# Designing a minibinder against Clostridium Immunity protein 50

The target is Immunity protein 50 from Clostridium.

Target sequence: MDYTVSKNLSGLYKEHFLDDISSIDWTGFPVHQSINIGPFIIEVDLYIDEQNILNSYFELKVDVQIPFVGKVNLIHGRIDKNNPKLEASFGHLAGAAIIFDIDELKLYAHLYAFGYEYDIILWQSSREFTKNYKAINNRY

Starting binder: PLIIENMQGELVAYTEAQIRETARQLIYIASKMSPEFAEYSKKVVKNIDYTDSDNVRDSMHAIYDRYREEEAKENQ

Predicted structure:
């Protein structure tokens, strides 16, 4: 029997006699990201619905290291189109806002601590990125 | 560097430079909240013994405790 078994990191097999793999439940595995910026530790689980991108959702944990206090959790929750913003602060010392922008199809963060500010993009839809790039740079 | 127990019970090493920078930032924040908190924080910081881990710990905890008190006043 001549066949090839693909060992892709995604765990997908490409050969037809491996059709039983299609019955395996691959759902429930988010893309996990861990980002350290300044005193912040951000953990994001991305549940991207590639067929209906607006049904994507994100599970987030944002911690901040405060000298002499320790690690303080600012945010632990879910963002989706029906709840597109989470924000919290540790008084005037530190704070975070995480926003799902449904118009730009991006997830971004505004962070501040001890007078420093950080703005980062946690996720951007490849469809919207390609569309915006194409519109701006059609003169290539 | 000094080994200092933070408010969560973790032992963390701080250099004198890190302690001084944190103190400056806390005084700045205190000045934005009230002159009385700023003066308290400056007085506490002036009396820090940078060779004494217990003194540094207690000094910083005192400023953070006052910060929580001042924050509670603003929320009422």
């Amino acid at each position: 029997m001549d066949y090839t078994v693909s060992k892709n990191l995604s765990g997908l097999y490409k050969e037809h006699f491996l059709d039983d793999i299609s019955s395996i439940d691959w759902t429930g595995f988010p893309v996990h990201q861990s980002i350290n910026i300044g005193p912040f530790i951000i953990e994001v689980d991305l549940y991207i619905d590639e067929q209906n991108i607006l049904n994507s959702y994100f599970e987030l944990k944002v911690d901040v290291q405060i000298p002499f206090v320790g690690k303080v959790n600012l945010i632990h929750g879910r963002i989706d189109k029906n709840n597109p913003k989470l924000e919290a602060s540790f008084g005037h010392l530190a704070g975070a806002a995480i926003i799902f922008d449904i118009d730009e199809l991006k997830l971004y963060a505004h962070l501040y601590a001890f007078g420093y500010e950080y703005d980062i993009i946690l996720w951007q839809s490849s469809r919207e990125f390609t569309k915006n790039y194409k519109a701006i740079n059609n003169r290539y | 560097p000094l080994i200092i127990e933070n408010m969560q019970g973790e032992l963390v090493a701080y250099t004198e430079a890190q302690i001084r920078e944190t103190a400056r930032q806390l005084i700045y924040i205190a000045s934005k909240m009230s002159p009385e908190f700023a003066e308290y924080s400056k007085k506490v910081v002036k009396n820090i013994d940078y060779t004494d881990s217990d003194n540094v710990r207690d000094s910083m905890h005192a400023i953070y405790d006052r910060y929580r008190e001042e924050e509670a006043k603003e929320n009422q």

Every structure and every change in binding described here is a prediction, not a measurement.

## 1. Y64→S

Binder Y64, in helix 3, rests against target I66, V69 and L93 and hydrogen bonds to the backbone of target P67. If Y64→S is introduced, the predicted verdict is weaker binding, and the starting design remains the running best.

Serine reaches only target V69. The binder shifts, and its N6 and M7 lose contacts too. The large ring probably both fills a hydrophobic space and holds the binder in position.

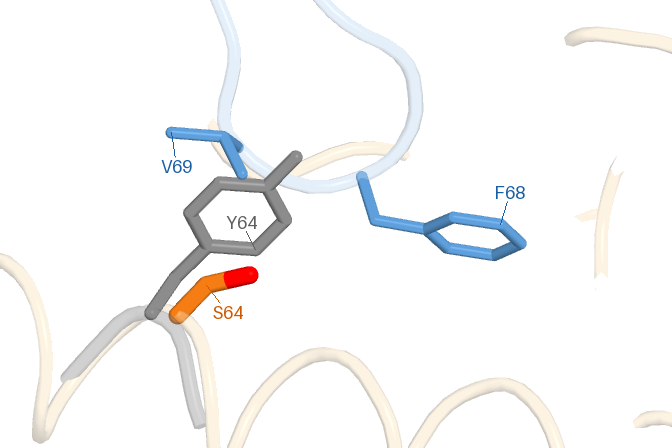
Y64→S near target F68 and V69, with the old binder overlaid on the new pose, the old side chain gray, the new one orange and target residues blue. Each close-up shows one of several predicted models, with close polar atoms joined by dashes; some don't hold up in repeat predictions, and the text doesn't count them.

## 2. K43→S

Binder K43, in helix 2, has no lasting contact with the target. With K43→S, the binder is predicted to grip about the same, so lysine stays.

Serine makes no steady contact either, although binder L26 now meets target F114. Position 43 seems to contribute little to the interface.

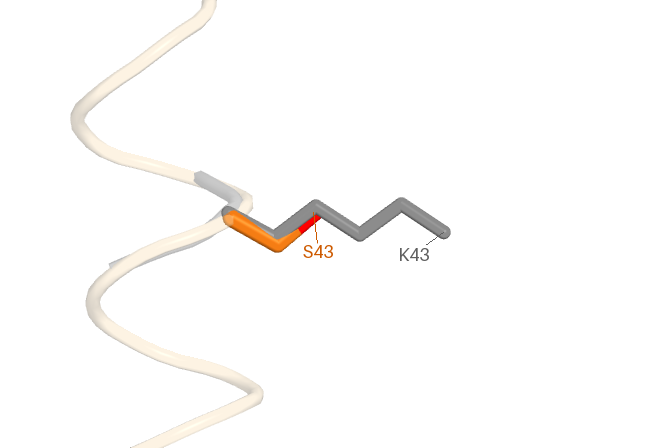
K43→S, with the old binder overlaid on the new pose and no target residue close enough to show.

## 3. N6→L

Binder N6, in strand 1, lies against target F68 and V69. On evaluation, the N6→L variant is predicted to bind more weakly than the running best and is set aside.

Leucine keeps both neighbors and adds target G70. Elsewhere, binder Y64 leaves target L93, and binder E74 loses its hydrogen bond to target H92. Those distant losses may outweigh any benefit from a greasier side chain.

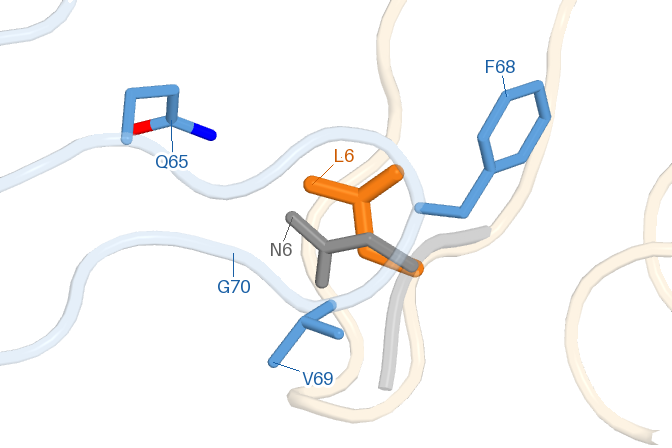
N6→L near target Q65, F68, V69 and G70, with the old binder overlaid on the new pose.

## 4. R68→D

Binder R68, in helix 3, makes no steady target contact. For the R68→D variant, the computed result is a gain in binding, and it becomes the running best.

Aspartate also stays clear of the target. Binder E21 gains a hydrogen bond to target Y116 and binder L26 meets target F114, while binder Y64 leaves target L93. The charge reversal may act indirectly, but the contacts do not settle how.

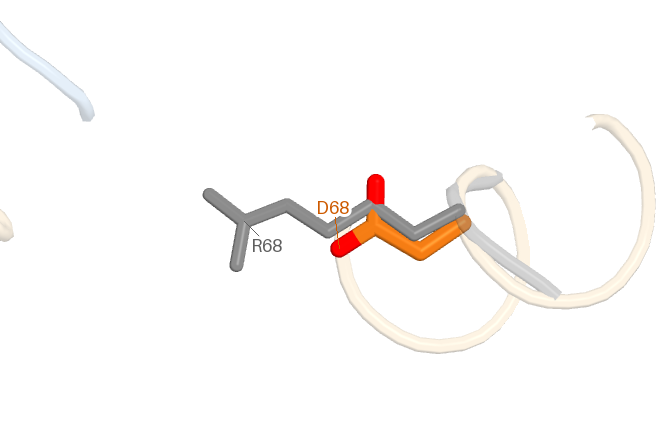
R68→D, with the old binder overlaid on the new pose and no target residue close enough to show.

## 5. L11→F/Q18→M/Y67→H

Binder L11, in strand 2, has no steady partner, and Q18, in helix 1, grazes target L9. Binder Y67, in helix 3, contacts target H92 and L93 and hydrogen bonds to the H92 backbone. Swapped into the running best, these substitutions impair predicted binding and are dropped.

F11 and M18 make no lasting contact. H67 keeps the hydrogen bond and sits against target G91 and L93. Its smaller ring may cover this patch less well, though no single substitution can be blamed.

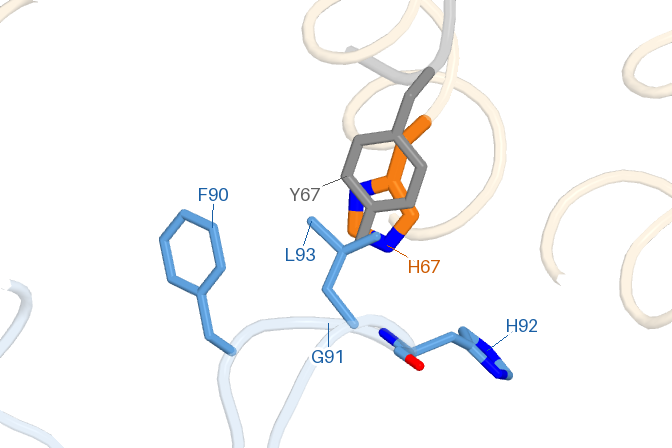
Y67→H beside target F90, G91, H92 and L93.

## 6. V12→S/Y67→F/E74→Q

Binder V12, in strand 2, touches target S6. In helix 3, binder Y67 and E74 both hydrogen bond to target H92, Y67 through that residue's backbone. If all three substitutions are introduced, the predicted verdict is a large impairment, and none is kept.

S12 loses its contact, Q74 only brushes target H92, and F67 lies against target F90, G91 and L93 with no hydroxyl to donate. The binder shifts, breaking the backbone bond between its Q8 and target V69. Losing the polar links to H92 plausibly contributes.

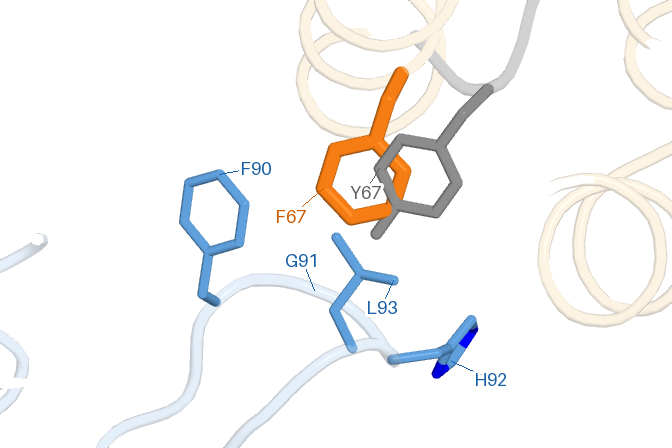
Y67→F beside target F90, G91, H92 and L93.

## 7. M7→W/L26→K/E71→N

Binder M7, in a loop, pairs its backbone with target F68 and V69. Binder L26, in helix 1, touches target F114, and binder E71, in helix 3, skims target G91 and H92. With M7→W/L26→K/E71→N, the binder is predicted to grip far worse, so the running best stands.

This variant cannot be placed reliably on the target, leaving no contacts to interpret. A bulky tryptophan in the loop and a charge beside target F114 are both possible causes.

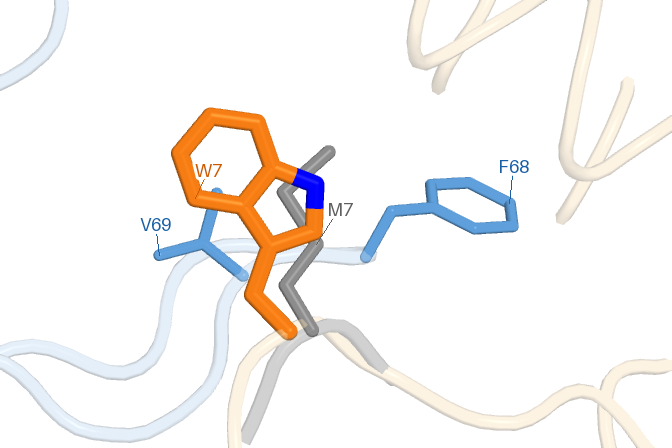
M7→W with target F68 and V69.

## 8. Q18→E

Binder Q18 has only a glancing contact with target L9. On evaluation, the Q18→E variant is expected to bind about as strongly as the running best and is not adopted.

Glutamate brushes target S6 instead. Trading one marginal contact for another appears to matter little, even with an added charge.

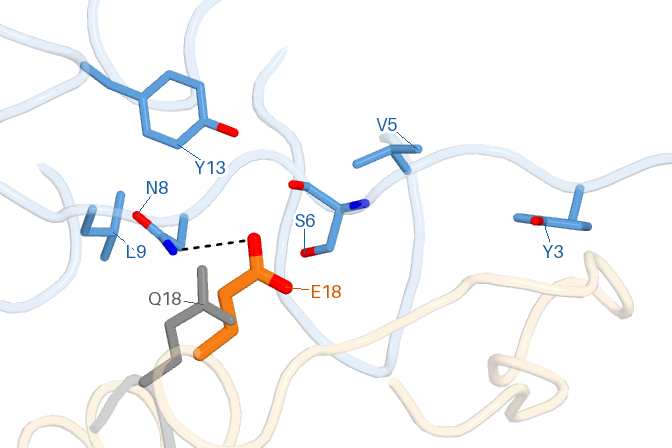
Q18→E near target Y3, V5, S6, N8, L9 and Y13.

## 9. E21→W

Binder E21, in helix 1, hydrogen bonds to target Y116. For the E21→W variant, predicted binding is on a par with the running best, so glutamate stays.

Tryptophan leans on target F114, and binder L26 and Y64 reach target L93. However, binder Y67 loses its hold on target H92. The new hydrophobic contacts may simply offset the lost hydrogen bonds.

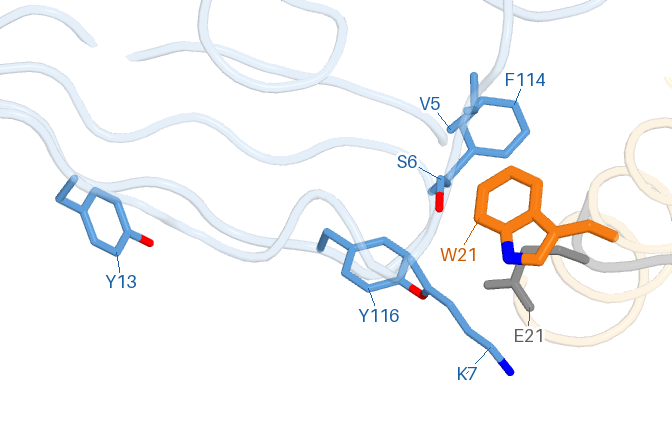
E21→W near target residues including Y13, F114 and Y116.

## 10. M7→K/T22→I/H61→F

Binder M7 pairs with the backbone of target F68 and V69. Binder T22, in helix 1, touches target P67 and F68, and binder H61, in helix 3, grazes that same F68. Swapped into the running best, this trio leaves predicted binding about the same and is not carried forward.

K7 preserves the backbone bonds, I22 additionally reaches target L9 and L12, and F61 settles against target F68. The contacts do not explain why this broader interface brings no gain.

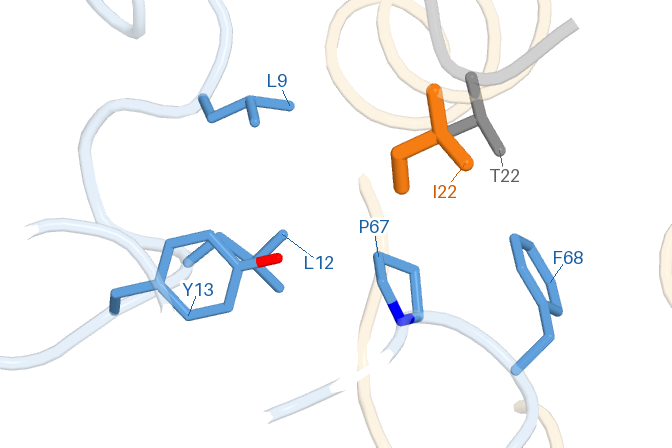
T22→I among target L9, L12, Y13, P67 and F68.

## 11. M7→R/S41→T/H61→Y

Binder M7 bonds to the backbone of target F68 and V69, binder H61 skims F68, and binder S41, in helix 2, has no steady contact. If M7→R/S41→T/H61→Y is introduced, the predicted verdict is improvement. All three join R68→D in the running best.

Each new residue behaves much like the one it replaces. The gain in contacts is at binder Q25, which now hydrogen bonds to the backbone of target G115 and touches target Y116. A subtle adjustment of helix 1 may help, but the credit cannot go to any one substitution.

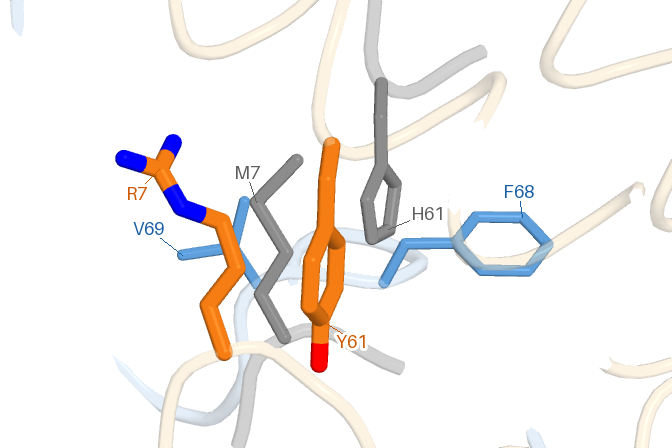
M7→R and H61→Y near target F68 and V69.

## 12. E71→F

Binder E71 only just reaches target G91 and H92. With E71→F, the binder is predicted to grip worse, and glutamate is retained.

Phenylalanine makes fuller contact with both, but binder Y67 no longer rests against target H92, and binder Q25 leaves target Y116. The added ring may compete with Y67 for the same small surface.

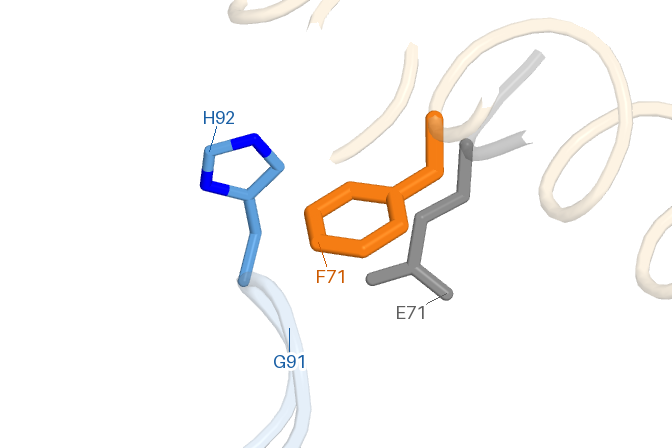
E71→F beside target G91 and H92.

## 13. R7→V

Binder R7 forms backbone hydrogen bonds with target F68 and V69 and lies against V69. On evaluation, the R7→V variant is predicted to bind more weakly than the running best, so arginine stays.

Valine still touches target V69 but loses the backbone bond to it, and binder Q25 loses its bond to target G115. Methionine, lysine and arginine all support the full pairing, so valine's branch next to the backbone may distort the loop.

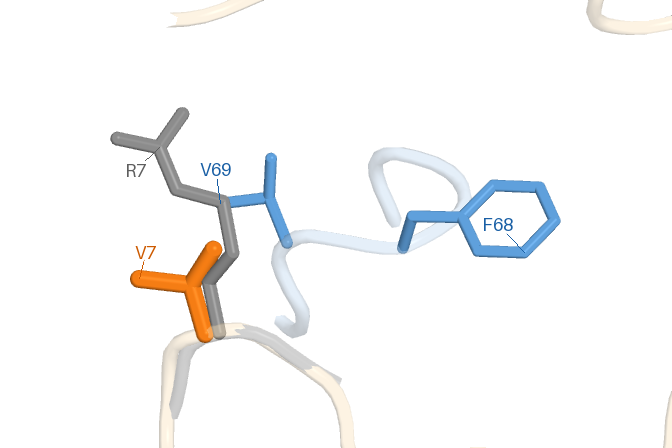
R7→V beside target F68 and V69.

## 14. Q25→Y

Binder Q25, in helix 1, contacts target F114 and Y116 and hydrogen bonds to the backbone of target G115. For the Q25→Y variant, the computed result is parity in binding, and the running best is unchanged.

Tyrosine gives up the hydrogen bond and covers target L93, F114 and G115, while binder L26 and I29 lose touch with F114. The ring seems to take over surface that its neighbors already covered.

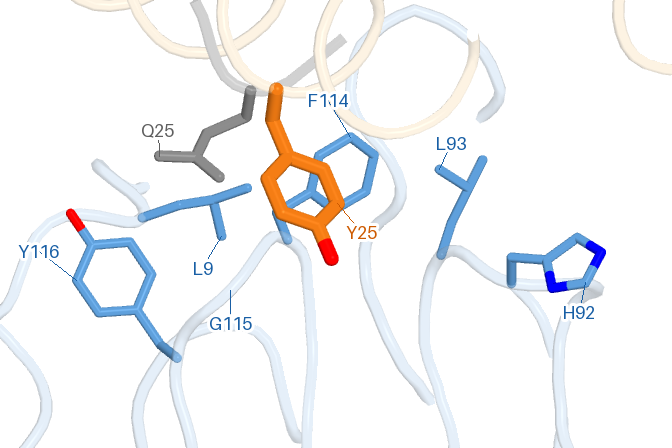
Q25→Y near target L9, H92, L93, F114, G115 and Y116.

## 15. Q18→E

In the current running best, binder Q18 hydrogen bonds to target N8 and the backbone of target S6. Swapped into this background, Q18→E makes no real difference to predicted binding and is left out.

Glutamate has no steady target contact. The lost bonds are probably worth little, as is common where water can readily replace a polar partner.

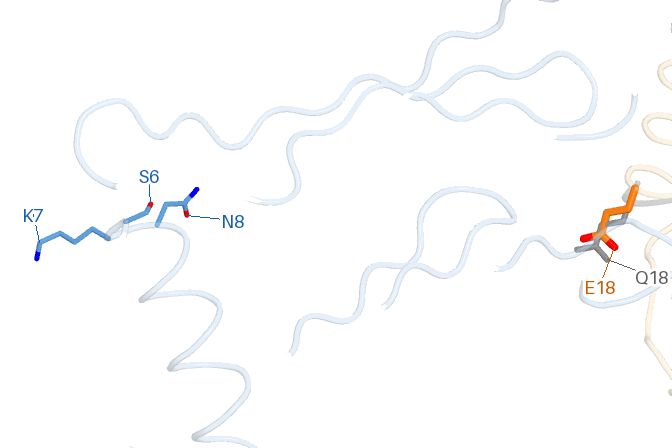
Q18→E near target S6, K7 and N8.

## 16. N6→T/E21→Y/Y67→S

Binder N6 touches target F68 and V69, binder E21 hydrogen bonds to target Y116, and binder Y67 holds target H92 and L93. If N6→T/E21→Y/Y67→S is introduced, the predicted verdict is a severe loss of binding, and the variant is discarded.

T6 keeps the old contacts, and Y21 still bonds to target Y116 while adding target Y13. S67 has no steady contact at all. That makes the missing ring at 67 the likeliest cause, although this variant does not isolate it.

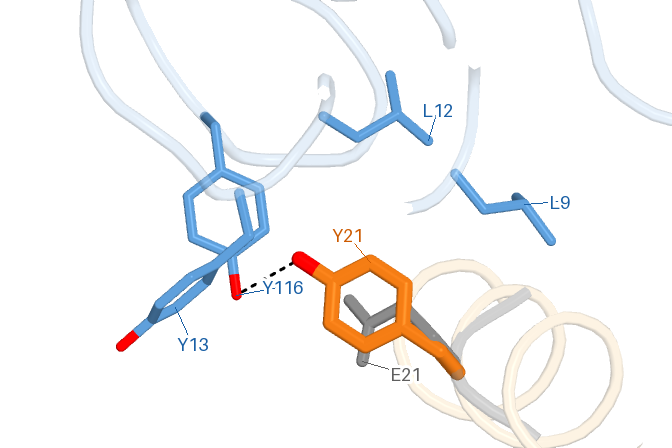
E21→Y near target L9, L12, Y13 and Y116.

## 17. R7→Y/M33→Q/E71→R

Binder R7 pairs with target F68 and V69. Binder M33, in helix 1, rests on target H92, and binder E71 skims target G91 and H92. With R7→Y/M33→Q/E71→R, the binder is predicted to grip far worse, and the running best holds.

Y7 keeps the backbone bonds, Q33 hardly reaches target H92, and R71 meets target F90. The binder shifts, and its E21 and Q25 lose their hydrogen bonds to target Y116 and G115. The changes around H92 may unseat helix 1, though Y7 could also contribute.

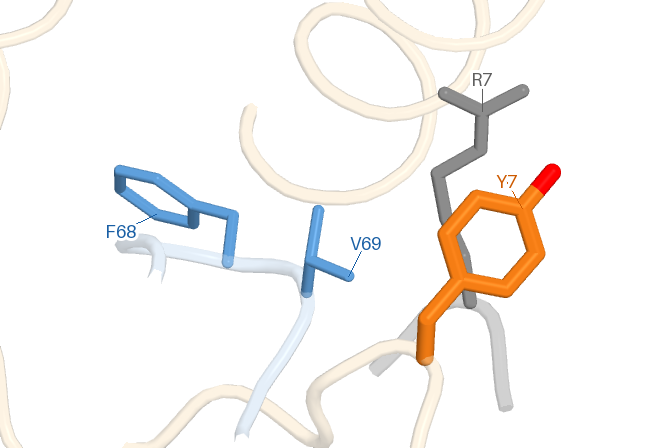
R7→Y beside target F68 and V69.

## 18. L11→V/E21→N/Y67→R

Binder L11 now touches target M1 and Y3 and pairs with the backbone of target T4. Binder E21 bonds to target Y116, and binder Y67 holds target H92 and L93. On evaluation, L11→V/E21→N/Y67→R is predicted to bind much more weakly than the running best and is dropped.

V11 and N21 have no steady contacts. R67 lies along target F90 and L93 without the bond to H92, and the binder moves. Weakening separate parts of the interface at once probably explains the size of the loss.

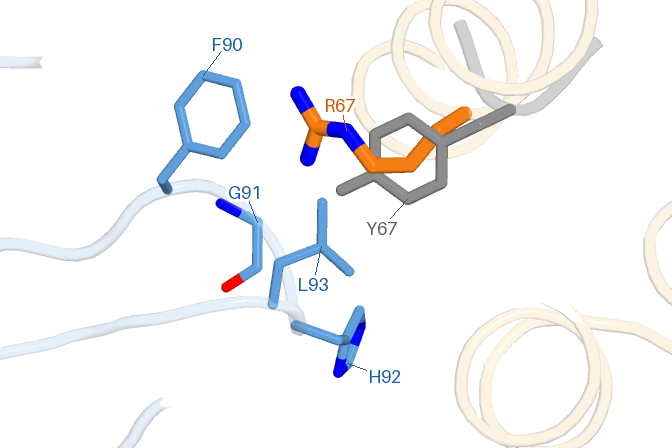
Y67→R beside target F90, G91, H92 and L93.

## The final design

The best design overall is variant 11, which carries M7→R/S41→T/H61→Y/R68→D. It is predicted to bind far better than the start, and its interface is modelled with confidence.

Final binder: PLIIENRQGELVAYTEAQIRETARQLIYIASKMSPEFAEYTKKVVKNIDYTDSDNVRDSMYAIYDRYDEEEAKENQ

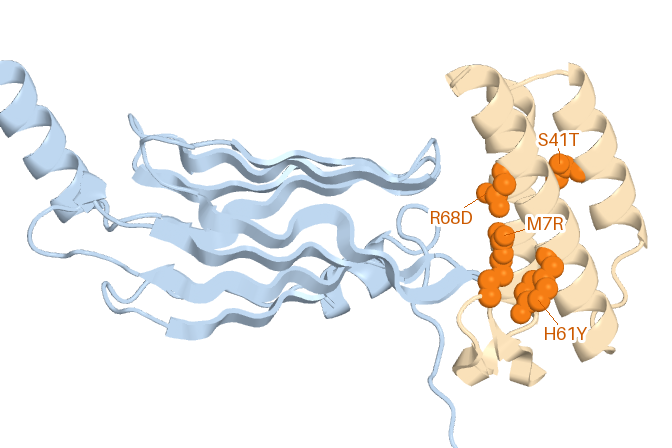
The final complex, with the target pale blue, the binder pale orange and the side chains that differ from the start as orange spheres.

## What this target wants from a binder

The predictions favor a largely hydrophobic cradle for target I66 to V69. Binder I4, N6, Y14, T22, V56 and M60 surround target F68, while binder Y64 supplies both a large ring and a hydrogen bond to the target backbone. Binder positions 7 and 8 add backbone pairing, which a long, flexible side chain at 7 preserves. Binder L11 and A13 also pair with the target's N-terminal segment.

Around target H92 and L93, the predictions favor tyrosine at binder position 67, supported by M33 and E74. Every variant replacing that tyrosine fares worse, though each carries other substitutions. Target F114 to Y116 meets hydrophobic binder L26 and I29 and polar E21 and Q25, with tryptophan at 21 or tyrosine at 25 tolerated but no better. Away from direct contact, aspartate is favored over arginine at binder position 68.

On the binder, the predictions argue against serine at 64, leucine at 6, valine at 7 and phenylalanine at 71. Extra hydrophobic contact alone does not reliably help here. The predicted gains come from variants that leave the main anchors in place while helix 1 picks up contacts with target F114 to Y116.